Mutational analysis of a nanobody designed against a bacterial NTF2 family protein

The target was a bacterial nuclear transport factor 2 (NTF2) family protein, with the sequence: MSIYKIIIPALLMFGIQNVKAQTDLEAITSTLLDYLEGTANGEPERVKSAFHDDLNLYSVANDTLQVWYGQDYVGGIKQGKKSNRIGRIVSIDYENDAAIGKIEIMMPGPKRIYTDYLMLLKYQGRWKIIHKSFTYVNYPSD

The starting nanobody, numbered sequentially along its chain, was: QVQLVETGGGLVQPGGSLRLSCTASGFDFDSHFMTWYRQAPGKQRELVAVIANVTGHTNYTDSVRGRFTISRDNTKNMVYLQMNSLKPEDTAVYYCNVYGEDSWGQGTQVTVSS

Predicted complex (target, then binder):
Amino acid sequence: MSIYKIIIPALLMFGIQNVKAQTDLEAITSTLLDYLEGTANGEPERVKSAFHDDLNLYSVANDTLQVWYGQDYVGGIKQGKKSNRIGRIVSIDYENDAAIGKIEIMMPGPKRIYTDYLMLLKYQGRWKIIHKSFTYVNYPSD
Amino acid sequence: QVQLVETGGGLVQPGGSLRLSCTASGFDFDSHFMTWYRQAPGKQRELVAVIANVTGHTNYTDSVRGRFTISRDNTKNMVYLQMNSLKPEDTAVYYCNVYGEDSWGQGTQVTVSS
Repeated sequence: MSIYKIIIPALLMFGIQNVKAQTDLEAITSTLLDYLEGTANGEPERVKSAFHDDLNLYSVANDTLQVWYGQDYVGGIKQGKKSNRIGRIVSIDYENDAAIGKIEIMMPGPKRIYTDYLMLLKYQGRWKIIHKSFTYVNYPSD
Repeated sequence: QVQLVETGGGLVQPGGSLRLSCTASGFDFDSHFMTWYRQAPGKQRELVAVIANVTGHTNYTDSVRGRFTISRDNTKNMVYLQMNSLKPEDTAVYYCNVYGEDSWGQGTQVTVSS
């Protein structure tokens, strides 16, 4: 009696979770976390999986556009090297197969707070980051 | 600890050329974007050029685009700045750095004067 009750609820909960499709919000969040956690934990293949192959990164320095390739970004992530960066998802806005994620990353080493504006598309059944524009400010001084 | 040593500065007339060198140590050079900055008297330090780690893709400020060329040699942990068609407004102390870092060497003085 008790063994069947335990097994039946567990199998039902597992079956429901297995059949239930991942929502777009959950999938977008998972992609953003692959980026955030992959960079923090030195997981270059995890970060690469969150990026579209042709992703570019953009910033402005001295009123000049700076363009970076995703391949160079991933190549700067050393396998297994953890960072003391602290990232959070500030907001996600999406419609159909397009999304924007706003990310904040605190970097205690250089004492900088980065803000990333990430554009995502649902491509071949997966959400991928296709564009990053970013900026930083220094930590507030007292 | 990060160490950066810039060399190759000097006095040159307008239209001349200089090649700056930077020897880098104390970090994983191959995994980092490398930069050149410059600081003219009474001005803030400004970015001049950046070179990426894997592809070697470069970014330049508009004032030097087409005249300056950044390059790197990962086997020697060196960064270079070839400066052609030099102008008086290029007069500054030039610094190399690791992109996004705040560790600076002594720099090398470039003076462009007729």

All structures and effects on binding described here were predicted by modelling, and none was measured experimentally.

The first mutant carried p.Asn59Phe in the nanobody's CDR2, where Asn59 had lain against target Gln66 and Val67 and hydrogen-bonded to the Val67 backbone. The mutation was predicted to be strongly deleterious. No reliable binding mode emerged, possibly because the ring was too bulky to sit against this target strand.

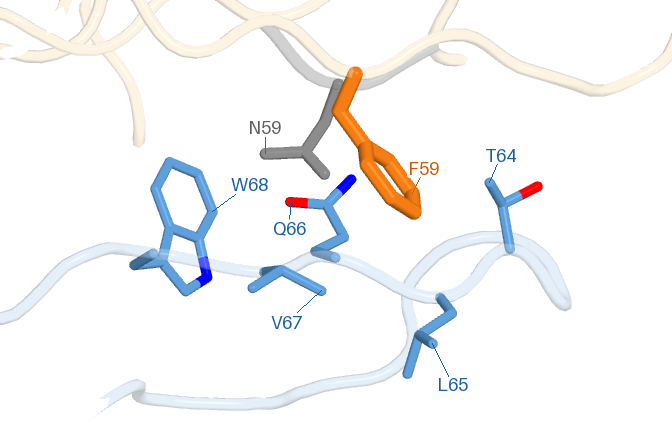
p.Asn59Phe beside target residues Thr64 to Trp68, with the old side chain gray, the new one orange and the target blue. Only one of the repeated predictions is pictured each time, with dashes for its possible hydrogen bonds; the text counts only contacts that most of the models share.

The starting design remained the template for p.Tyr99Ser, which removed a CDR3 ring resting on target Trp68. This was predicted to be neutral. Ser99 made no consistent contact, suggesting that the ring contributed little in this template.

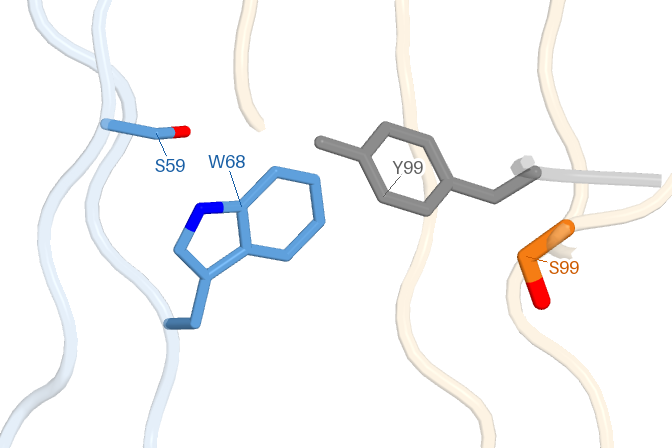
p.Tyr99Ser with target Ser59 and Trp68.

In CDR2, p.Gly56Ala replaced a glycine that only grazed target Asp72. Neither gain nor loss was predicted. Alanine stayed just as peripheral, and its methyl group apparently had little to meet.

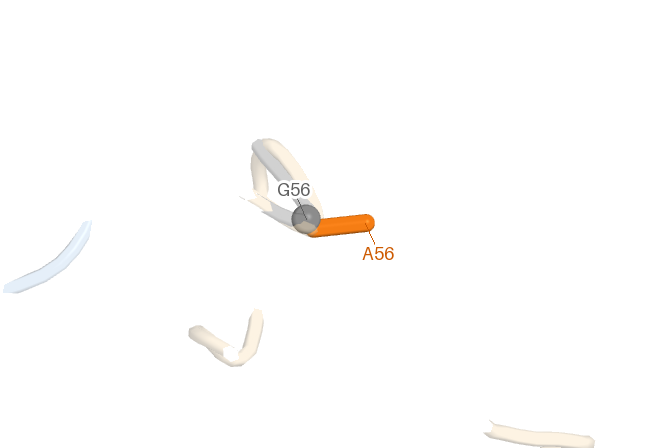
p.Gly56Ala, with no target residue near enough to be drawn.

The CDR1 mutation p.Asp28Glu lengthened a side chain that formed a salt bridge with target Lys78. It was predicted to be harmless. Glu28 kept the bridge, the flexible lysine presumably accommodating either length of acid.

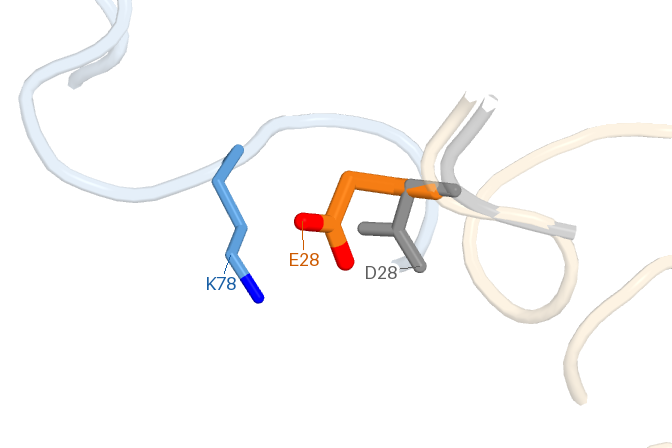
p.Asp28Glu with target Lys78.

Next came p.Asn53Gln, at a CDR2 residue hydrogen-bonded to the backbone of target Asp72. The computed effect was neutral. Gln53 made the same bond, consistent with its retained amide, while binder Thr61 gained contact with target Asn62.

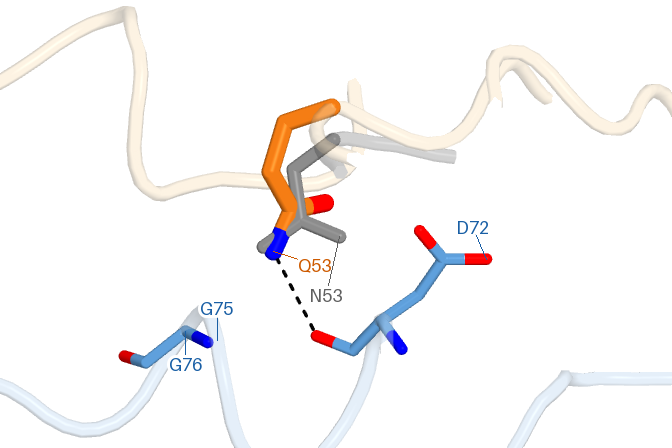
p.Asn53Gln with target Asp72, Gly75 and Gly76.

With p.Ser31Asn, the change fell on a CDR1 residue that brushed target Gly75 and Gly76. The mutant was predicted to match the template. Asn31 remained marginal, and new contacts from binder Leu47 and Thr61 to target Ala61 and Thr64, respectively, brought no evident benefit.

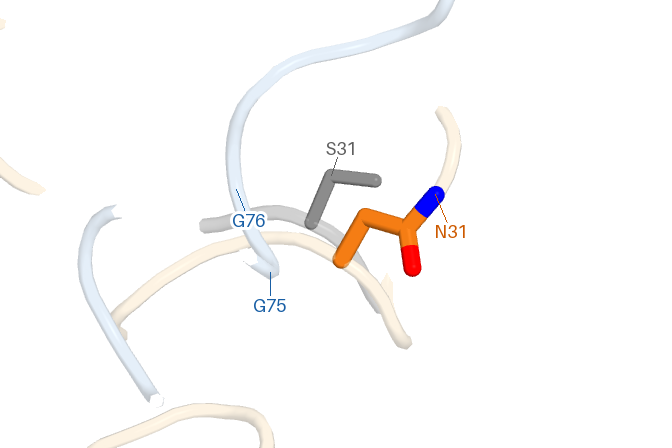
p.Ser31Asn with target Gly75 and Gly76.

The mutation p.Val50Thr exchanged a methyl for a hydroxyl in a CDR2 side chain packed against target Trp68. It was predicted to be beneficial, and this mutant became the template. Thr50 still met Trp68, while binder His57 gained a hydrogen bond to target Tyr69 and binder Thr61 touched target Asn62. Threonine may have preserved the branched shape while better suiting partly polar surroundings.

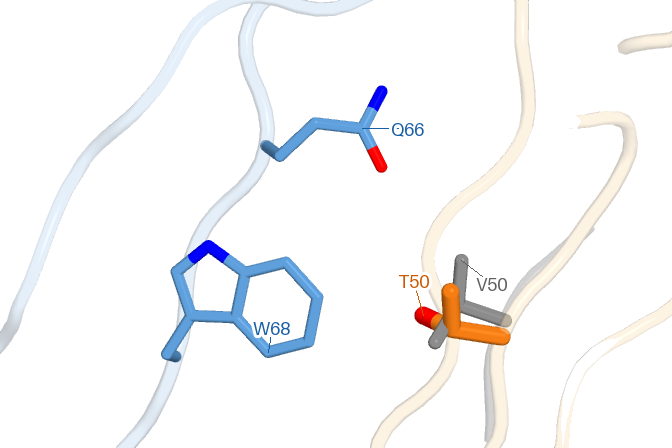
p.Val50Thr with target Gln66 and Trp68.

On that background, p.Ala52Gly removed a CDR2 methyl group lying against target Asp72. A further gain was predicted, and the mutation was carried forward. Gly52 scarcely reached Asp72, but the backbone of binder Asn53 now bonded to it. Binder Phe33 reached target Tyr73, and the Asp28 bridge to target Lys78 was restored, although binder Val54 and Thr61 lost contacts. The extra room probably let the loop settle around the aspartate.

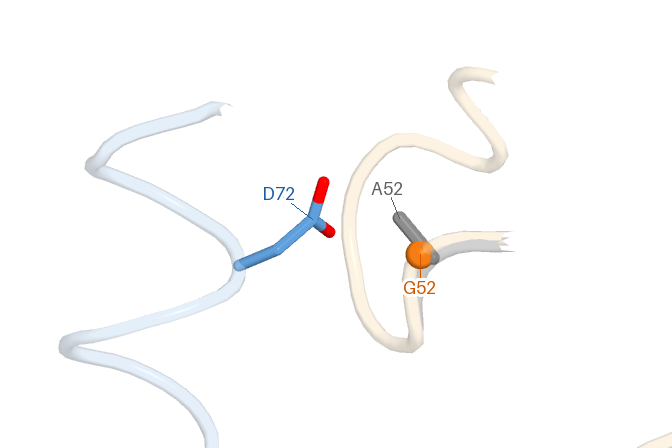
p.Ala52Gly with target Asp72.

In CDR3, p.Gly100Leu added a side chain where glycine now only skirted target Pro110, Arg112 and Tyr114. This was computed to be unfavorable and was not kept. Leu100 packed against target Met107 and Tyr114, so the new contacts offered no clear explanation.

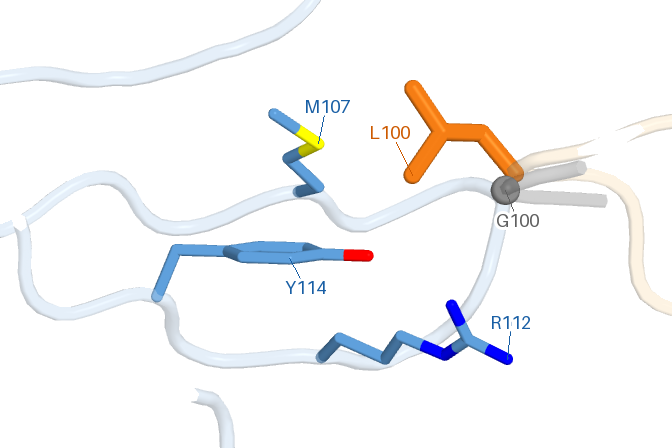
p.Gly100Leu with target Met107, Arg112 and Tyr114.

The double mutant p.Gly52Thr/p.Asp102Asn altered CDR2 and CDR3 residues that lightly touched target Asp72 and Pro110, respectively. It was predicted to be harmful. Thr52 met target Trp68 and hydrogen-bonded to Asp72, and Asn102 bonded to the Pro110 backbone. However, the binder lost the Asn53 backbone bond and the Phe33 contact with target Tyr73, both acquired with Gly52. Refilling that space may have displaced the loop, though the two mutations were not separated.

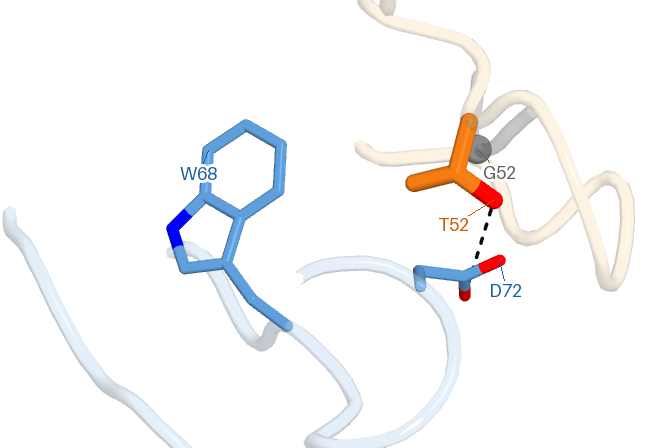
p.Gly52Thr with target Trp68 and Asp72.

In p.Phe33Ala/p.Asp102Glu, the CDR1 phenylalanine had rested on target Trp68, Asp72 and Tyr73, whereas Asp102 had hardly touched target Pro110. A large loss was predicted. Ala33 held no stable contact and Glu102 remained peripheral. Removal of the aromatic packing was the likelier cause, but neither mutation was examined alone.

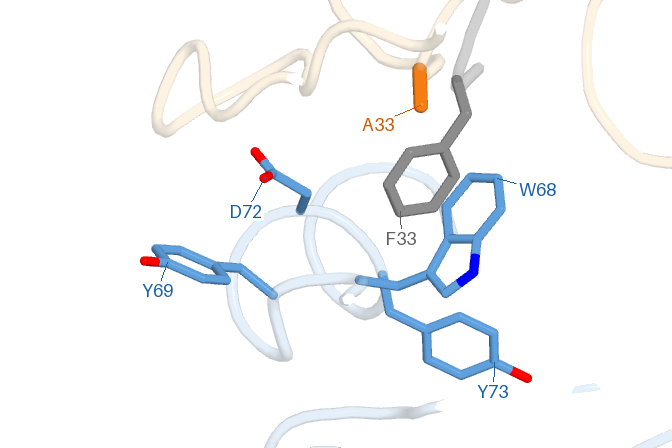
p.Phe33Ala with target Trp68, Tyr69, Asp72 and Tyr73.

The pair p.Asp28Ser/p.Tyr99Asn replaced the binder's salt-bridge partner for target Lys78 and one of its rings on target Trp68. The combination was predicted to be deleterious. Both new residues barely reached those partners. Because serine had been tolerated at position 99, the missing salt bridge was the more plausible cause, although that comparison involved a different substitution and template.

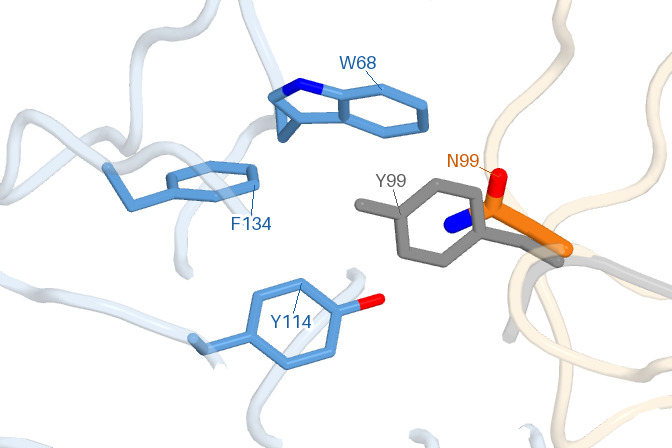
p.Tyr99Asn with target Trp68, Tyr114 and Phe134.

The mutation p.Asn53Arg changed a residue that by now packed against target Asp72 and made two hydrogen bonds with it. This was computed to be highly unfavorable. Arg53 kept those interactions and reached target Gly76, while binder Ser31 lost its contact there. Since glutamine had been tolerated earlier, arginine's greater size or its charge may have suited this helix poorly, but the contacts changed too little to account for the loss.

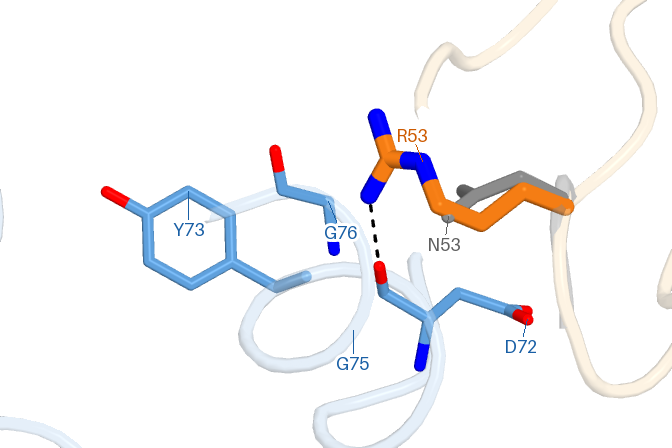
p.Asn53Arg with target Asp72, Tyr73, Gly75 and Gly76.

In p.Asn59Val/p.Gly100Leu, Asn59 had touched target Gln66 and bonded to the Val67 backbone, and Gly100 had skirted target Pro110, Arg112 and Tyr114. Together the mutations were predicted to be helpful, and both entered the template. The nanobody shifted on the target. Val59 packed against Val67, while Leu100 lay on target Tyr114 and Phe134 and bonded to Arg112 through its backbone. Binder Thr35, Tyr37 and Arg45 engaged target Trp68, Gln66 and Asn62, respectively, and binder Leu47 lost its bond to Asn62.

Leu100 alone had been unfavorable on the same template, so compact Val59 may have permitted a pose in which leucine fitted the aromatic patch. Val59 was not examined by itself.

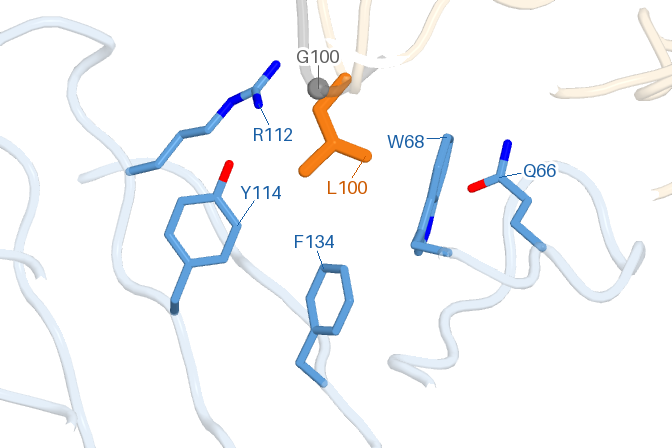
p.Gly100Leu with target Gln66, Trp68, Arg112, Tyr114 and Phe134, the old binder being laid onto the new pose.

For p.Phe33Arg/p.Asp102Glu, the template had Phe33 against target Trp68, Tyr69, Asp72 and Tyr73, and Asp102 in a salt bridge with target Arg112. The prediction was a severe loss. Arg33 bonded to target Gln66 but retained only Trp68 of the ring's partners, and binder Thr35, Thr50 and Leu100 lost packing. Glu102 kept the bridge and added a bond to target Tyr136. Loss of the ring again seemed responsible, although both Phe33 mutants shared Glu102, which could not be excluded.

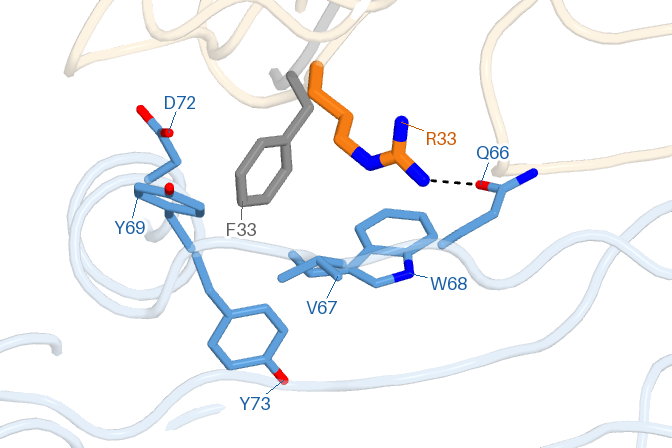
p.Phe33Arg with target Gln66 to Tyr69, Asp72 and Tyr73.

The CDR2 mutation p.Thr55Gln replaced a threonine that lay against target Tyr69 and Asp72 and bonded to Asp72 through both backbone and side chain. It was predicted to be very harmful. Gln55 touched target Gln71 and kept the backbone bond, but lost the side-chain bond and the Tyr69 contact. Binder Gly56 and His57 formed new backbone bonds to Asp72, while the CDR3 contacts with target Phe134 and the Arg112 salt bridge disappeared. The short hydroxyl side chain had probably helped to position the whole binder.

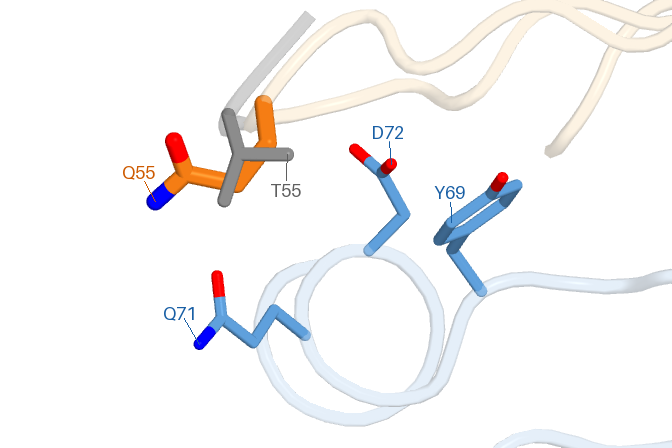
p.Thr55Gln with target Tyr69, Gln71 and Asp72.

The best design overall was p.Val50Thr/p.Ala52Gly/p.Asn59Val/p.Gly100Leu. It was predicted to be a large improvement on the starting nanobody, with moderate confidence in the modelled interface. Its sequence was: QVQLVETGGGLVQPGGSLRLSCTASGFDFDSHFMTWYRQAPGKQRELVATIGNVTGHTVYTDSVRGRFTISRDNTKNMVYLQMNSLKPEDTAVYYCNVYLEDSWGQGTQVTVSS

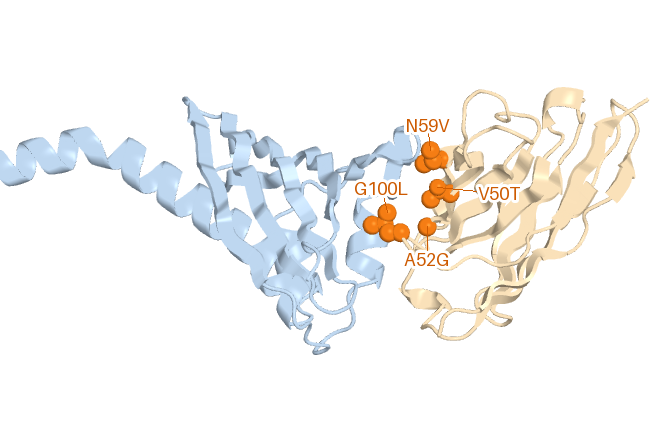
The final complex, with the target pale blue, the binder pale orange and the side chains that differ from the start as orange spheres.

Taken together, the predictions favored a binder centered on target Trp68 and Asp72. Trp68 and the nearby tyrosines appeared to call for an aromatic ring at binder position 33, with threonine preferred to valine at 50. Asp72 was best served by a closely fitting CDR2, with glycine at 52, an amide at 53 and threonine at 55. Valine at 59 and leucine at 100, as a pair, suited target Val67 and the Tyr114 and Phe134 patch. Acids at 28 and 102 complemented target Lys78 and Arg112, though their individual worth was not established.

Binder positions 31, 56 and 99 tolerated the single changes tried. The predictions argued against phenylalanine at 59, arginine at 53, glutamine at 55 and leucine at 100 without its partner mutation, and, less directly, against removing Phe33 or Asp28 or refilling position 52. Added contacts often brought no predicted gain, and preserving the fit around Trp68 and Asp72 appeared to matter more.